Side-chain replacements in a nanobody directed at ribosomal protein uL22

The target is large ribosomal subunit protein uL22 from the Terrabacteria group.

Target sequence: MEVKAIIKGVRISPIKLRLTADMIRGKSVSEAKNIVNNYNSKPARIIKKALDSVVANAVNNNKLDENKLYVKEVRIDMGQVLKRRVPGSRGSIDKNDHRTSHVVIVVDEK

Starting nanobody, numbered sequentially along the chain: QVQLVESGGGLVQAGGSLRLSCAASGSTFDINAMGWYRQAPGKQRELVAAISNRGYIDYADSVKGRFTLSRDNAKNTVYLQMNSLKPEDTAVYYCNVVANGAYWGQGTQVTVSS

All structures and binding outcomes here are computed predictions, and none has been measured.

The variant p.Asp30Asn/p.Asn96Tyr is expected to enhance affinity and becomes the baseline. Neither position previously holds a steady contact, and now Asn30 in CDR1 grazes target Lys27 while Tyr96 in CDR3 grazes target Ile35. Elsewhere, binder Asn32 gains hydrogen bonds to target Lys27 and the backbone of target Asp22. Binder Ala99 trades packing on target Ile35 for a backbone hydrogen bond to Lys27. These indirect changes may explain the gain.

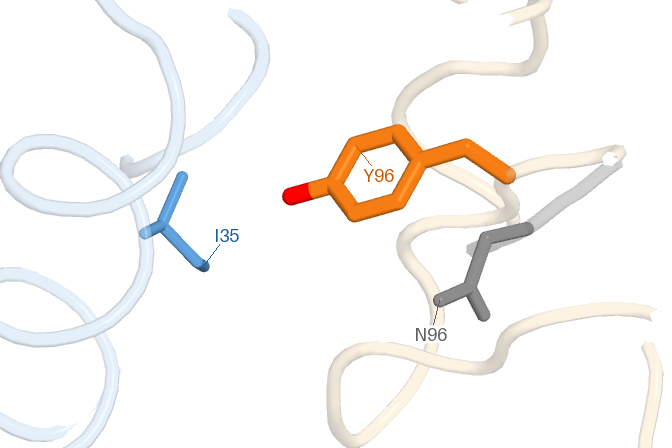
Replacement p.Asn96Tyr beside target Ile35, with the old side chain gray, the new one orange and target residues blue. In every panel, a dashed line is a polar contact in that particular model; a bond that most other predictions lack is treated as absent in the text.

With p.Ala99Ile/p.Asn100Tyr, predicted affinity decreases sharply, and the baseline stands. In its CDR3, Ala99 bonds through its backbone to target Lys27, and Asn100 brushes target Lys27 and Glu31. The variant cannot be placed reliably, perhaps because the bulkier pair disturbs this loop.

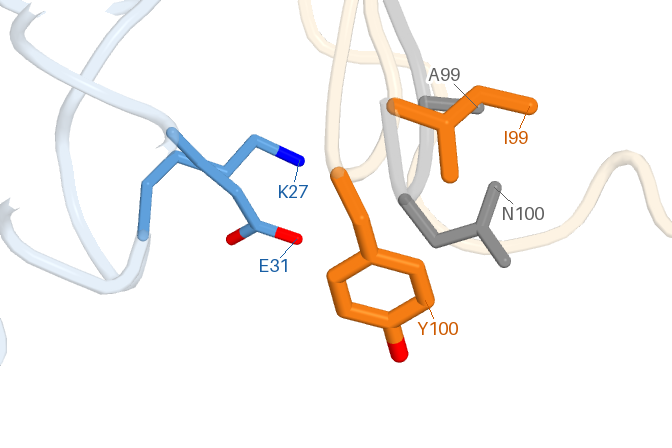
Replacements p.Ala99Ile/p.Asn100Tyr near target Lys27 and Glu31, overlaid on the baseline pose.

The combination p.Arg54Asp/p.Tyr56Met/p.Val98Ile is expected to reduce affinity greatly and is discarded. In the baseline, CDR2 Arg54 forms a salt bridge with target Asp22, Tyr56 lies against target Ile15, Arg18 and Leu19, and Val98 meets target Ile35. No dependable complex emerges. Aspartate could repel Asp22 and methionine lacks the broad ring, but their effects cannot be separated.

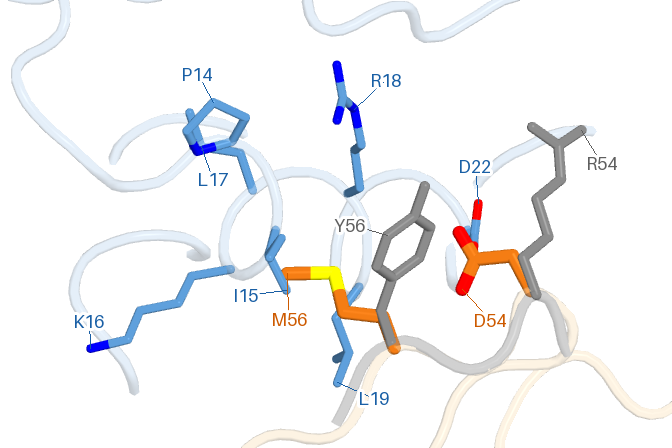
Replacements p.Arg54Asp/p.Tyr56Met near target Ile15, Arg18, Leu19 and Asp22, overlaid on the baseline pose.

For p.Asn32Lys/p.Asn100Asp, predicted affinity also falls steeply, leaving the baseline unchanged and the variant's position uncertain. Binder Asn32 normally rests on target Met23 while bonding to target Asp22 and Lys27. Lysine cannot accept a hydrogen bond as the amide does and could repel Lys27, while binder Asp100 would bring negative charge near target Glu31.

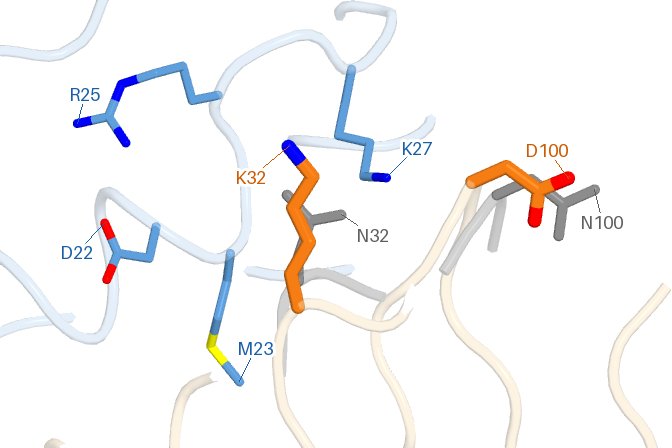
Replacements p.Asn32Lys/p.Asn100Asp with target Asp22, Met23, Arg25 and Lys27.

Introducing p.Arg54His/p.Gly101Arg increases predicted affinity, and both replacements are carried forward. Binder His54 still packs against target Asp22, with a hydrogen bond in place of the salt bridge. Being shorter and mostly neutral, it plausibly relieves the repulsion between arginine and target Arg25. In CDR3, Arg101 adds a faint contact with target Asn34 where glycine had none.

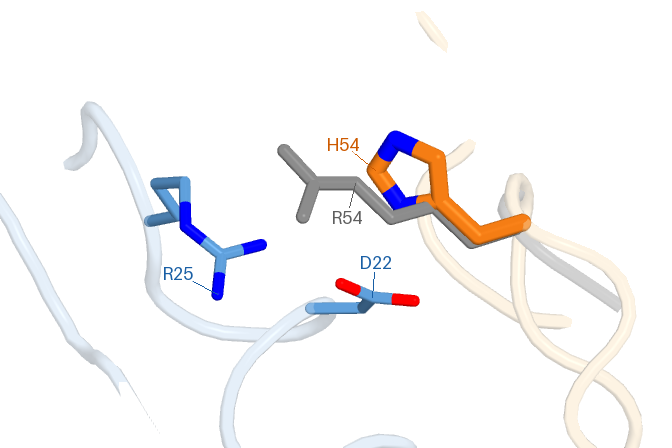
Replacement p.Arg54His with target Asp22 and Arg25.

A large decrease in predicted affinity follows p.Asn32Phe/p.Ser52Arg/p.Asn53Thr, which is set aside without a credible binding mode. Phenylalanine cannot make the side-chain hydrogen bonds of binder Asn32. In CDR2, the small Ser52 fits against target Leu19 and bonds to target Asp22, where arginine may be too large. Binder Asn53 has only slight contact with Asp22 to lose.

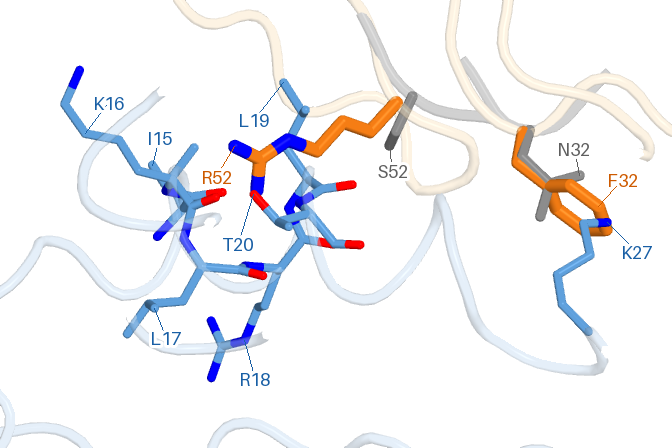
Replacements p.Asn32Phe/p.Ser52Arg near target Arg18, Leu19 and Lys27, overlaid on the baseline pose.

The pair p.His54Arg/p.Asp58Gly is expected to reduce affinity considerably and is not kept. It removes the histidine that bonds to target Asp22 and the CDR2 aspartate that forms a salt bridge with target Lys16. The variant's placement is unreliable, so renewed repulsion from target Arg25 is only a possible cause.

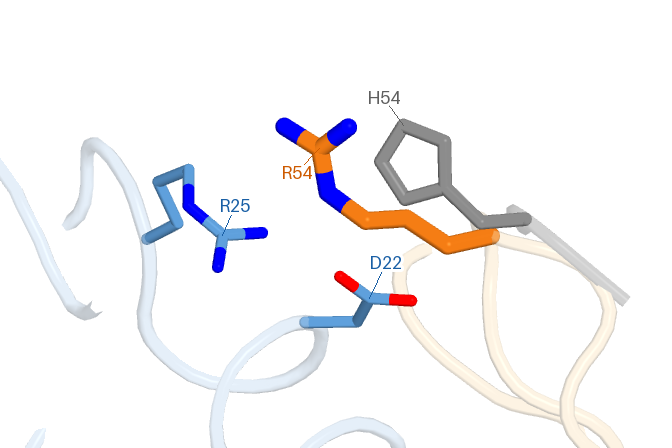
Replacement p.His54Arg near target Asp22 and Arg25, overlaid on the baseline pose.

With p.Ala33Val/p.Asp58Gly, predicted affinity again drops far below the baseline, which is retained. No trustworthy complex is obtained. Besides removing the bridge to target Lys16, the variant enlarges CDR1 Ala33, which sits against target Met23 and may have no room for branching.

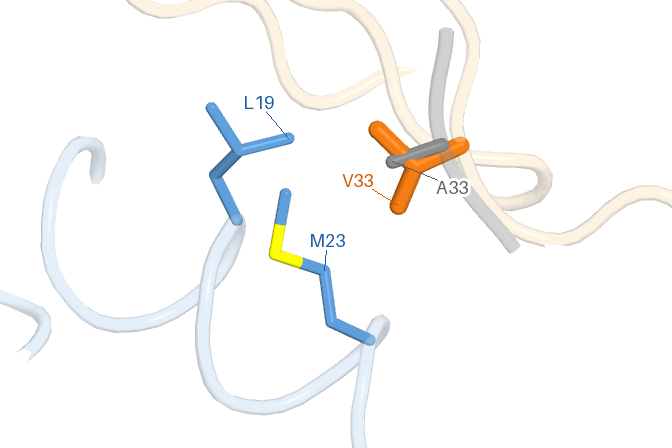
Replacement p.Ala33Val with target Leu19 and Met23.

Predicted affinity is essentially unchanged by p.Ala50Leu/p.Tyr96Phe, so the baseline stays. Leu50 in CDR2 keeps alanine's contacts with target Leu19 and Tyr39 and also reaches target Met23. Binder Phe96 loses tyrosine's light contacts with target Met23, Ile35, Asn38 and Tyr39, and framework Leu47 leaves Tyr39. Gains and losses may cancel.

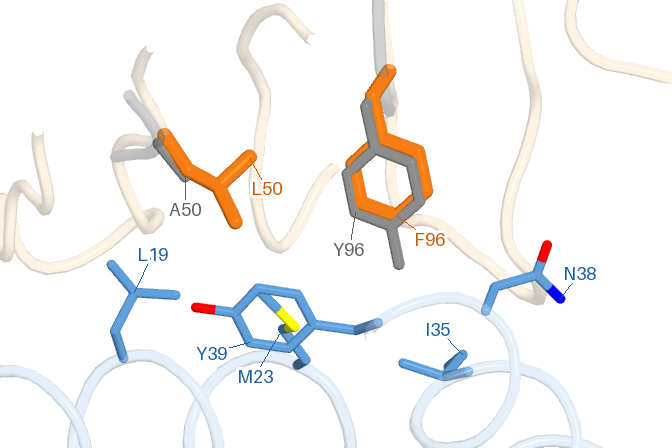
Replacements p.Ala50Leu/p.Tyr96Phe with target Leu19, Met23, Ile35, Asn38 and Tyr39.

The variant p.Asn32Trp/p.Ile51Gln is expected to reduce affinity severely and is dropped, having no well-defined position on the target. Tryptophan is unlikely to reproduce the compact amide's bonds to target Asp22 and Lys27. Ile51 in CDR2 only skims target Leu19, but a polar residue there might unsettle the nanobody itself.

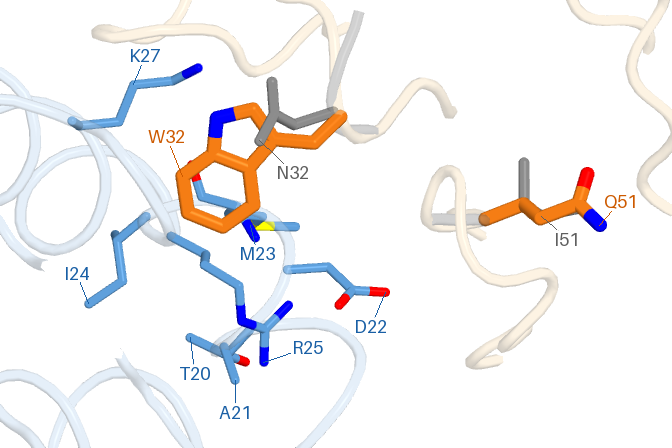
Replacements p.Asn32Trp/p.Ile51Gln near target Asp22, Met23 and Lys27, overlaid on the baseline pose.

For p.Asn32Leu/p.Ile51Pro, the decrease in predicted affinity is likewise large, and neither replacement is retained. Leucine is close to asparagine in size but cannot hydrogen-bond through its side chain, and proline may distort the start of CDR2. Without a reliable complex, either could be responsible.

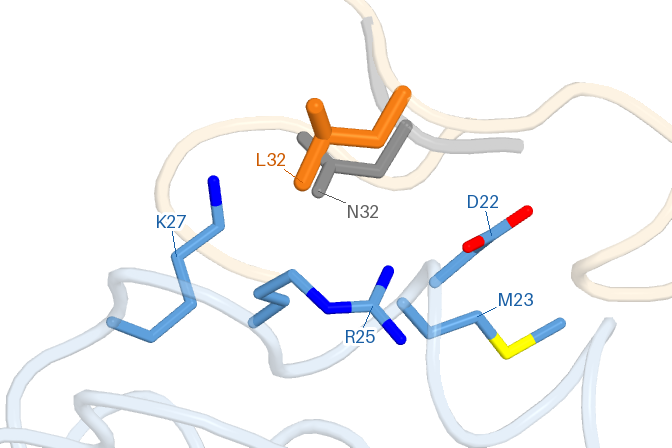
Replacement p.Asn32Leu near target Asp22, Met23 and Lys27, overlaid on the baseline pose.

Combining p.His54Arg/p.Asp58Thr/p.Arg101Gly decreases predicted affinity, and the baseline holds. The nanobody binds differently in this model: its Arg54 moves to target Asn40, Thr58 rests on target Met23, and Gly101 grazes target Lys16. The former bonds from positions 54 and 58 to target Asp22 and Lys16 are gone, and the new contacts apparently do not compensate.

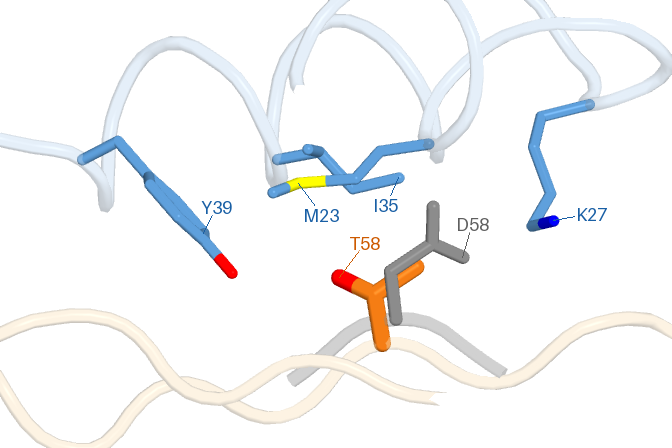
Replacement p.Asp58Thr with target Met23, Lys27, Ile35 and Tyr39, the baseline binder overlaid on the new pose.

The variant p.Asp58Gly/p.Tyr96Asn/p.Asn100Arg is expected to enhance affinity greatly and becomes the baseline. Binder Asn96 now packs against target Tyr39 and hydrogen-bonds to it. Framework Trp104 also settles on Tyr39 as binder Leu47 and Ala50 leave it, and framework Gln44 bonds to target Asn40. Binder Arg100 lightly contacts target Lys27, Glu31 and Ile35.

Binder Gly58 gives up the salt bridge and merely brushes target Ile15 and Leu19, so that bridge is dispensable here. Because the starting Asn96 makes no steady contact, the gain probably reflects a joint adjustment around target Tyr39.

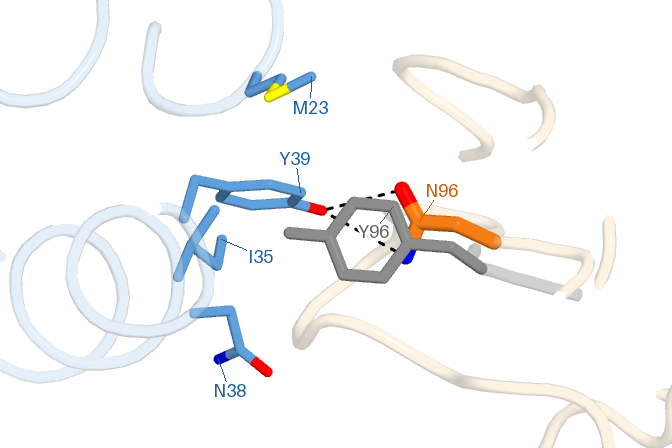
Replacement p.Tyr96Asn with target Met23, Ile35, Asn38 and Tyr39.

With p.Ile57Pro/p.Val98Asp, predicted affinity decreases drastically, and the variant is rejected with its placement unresolved. Binder Val98 covers the nonpolar side chains of target Met23 and Ile35, where burying a charge would be costly. Binder Ile57 only skims target Ile15 and Leu19, although proline could strain CDR2.

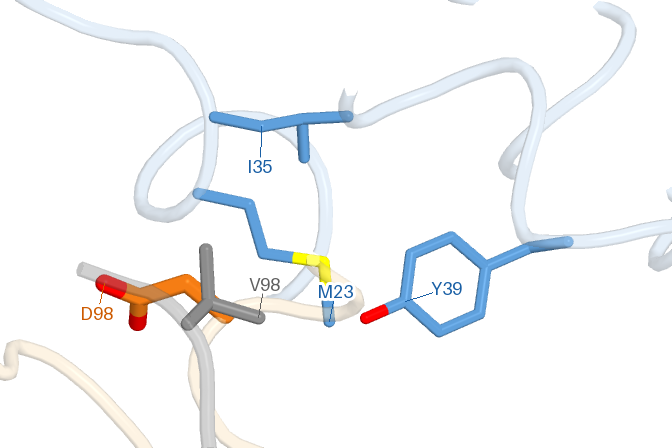
Replacement p.Val98Asp near target Met23, Ile35 and Tyr39, overlaid on the baseline pose.

The replacements p.Asn96Ile/p.Arg100Tyr are expected to reduce affinity substantially and are not adopted. No convincing complex forms. Isoleucine cannot keep the side-chain hydrogen bond to target Tyr39, and tyrosine removes a positive charge near target Glu31. Both variants carrying binder Tyr100 fare poorly, though each has a second replacement.

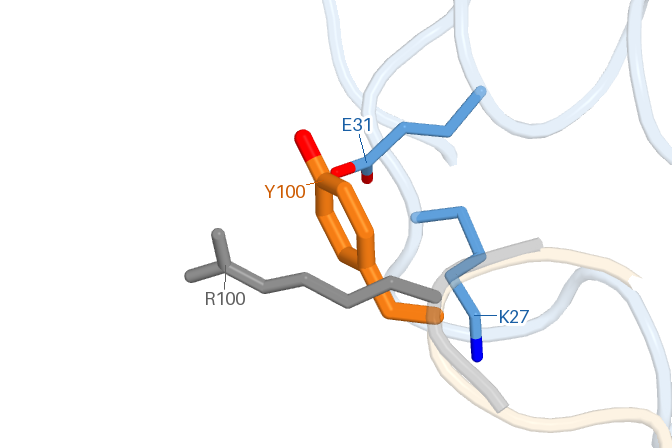
Replacement p.Arg100Tyr near target Lys27 and Glu31, overlaid on the baseline pose.

For p.His54Arg/p.Ala102Ile, predicted affinity falls markedly, so the baseline remains. Binder Arg54 regains the salt bridge with target Asp22 but again crowds the like-charged target Arg25. In CDR3, Ile102 lies against target Asn34 and Ile35, whereas alanine rests on target Asn38. Binder Asn96, Val98 and Trp104 lose contacts with target Tyr39, Met23 and Asn38, respectively, suggesting that the larger residue displaces the loop.

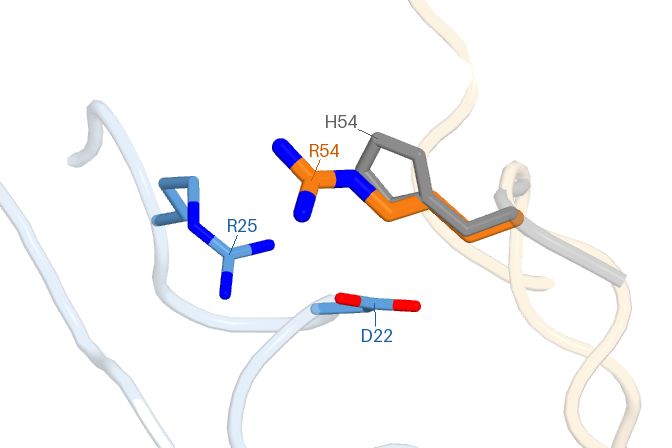
Replacement p.His54Arg with target Asp22 and Arg25.

The variant p.Phe29Ser/p.His54Arg is also expected to reduce affinity sharply and is not kept. Position 29 in CDR1 has no steady target contact in either form, though phenylalanine may support the loop. Binder Arg54 bonds to the backbone of target Arg25, still close to its positive charge. Binder Asn32 and Trp104 lose their bonds to target Asp22 and Asn38, and Val98 leaves target Ile35. Every return to Arg54 lowers predicted affinity, although none tests it alone.

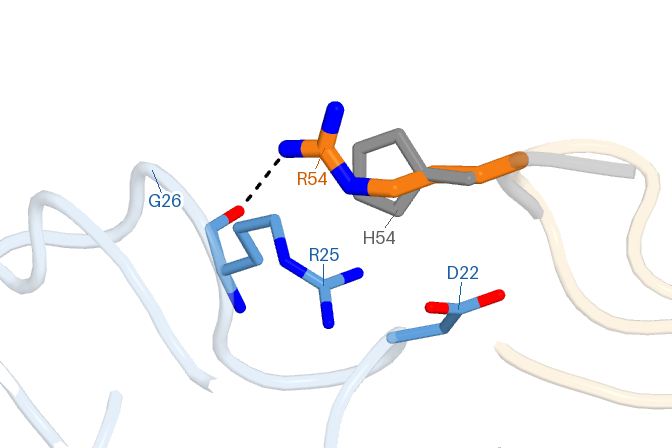
Replacement p.His54Arg with target Asp22, Arg25 and Gly26, the baseline binder overlaid on the new pose.

The best design overall is p.Asp30Asn/p.Arg54His/p.Asp58Gly/p.Asn100Arg/p.Gly101Arg, with position 96 back at its original asparagine. Its predicted affinity is far above that of the starting nanobody, and its modelled interface is moderately confident.

Final sequence: QVQLVESGGGLVQAGGSLRLSCAASGSTFNINAMGWYRQAPGKQRELVAAISNHGYIGYADSVKGRFTLSRDNAKNTVYLQMNSLKPEDTAVYYCNVVARRAYWGQGTQVTVSS

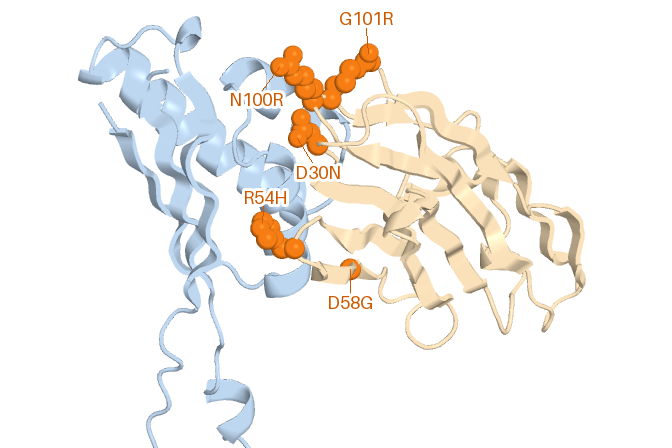
The final complex, with the target pale blue, the binder pale orange and side chains that differ from the start as orange spheres.

The predictions favor compact polar side chains around target Asp22 and Lys27, supplied by binder Asn32, Ser52 and His54. The nonpolar patch of target Leu19, Met23 and Ile35 suits modest side chains at binder Ala33, Ala50 and Val98, with the Tyr56 ring over target Arg18 and Leu19. Target Asn38, Tyr39 and Asn40 take hydrogen bonds from binder Trp104, Asn96 and Gln44, supported by packing from Tyr37 and Ala102. Target Lys16 pairs with binder Asp61 and the Tyr59 backbone.

With the caution that replacements are only tested in combination, the predictions disfavor replacing binder Asn32, placing arginine or aspartate at 54, putting a charge at 98, adding bulk at 33, 52, 99 or 102, and introducing proline into CDR2.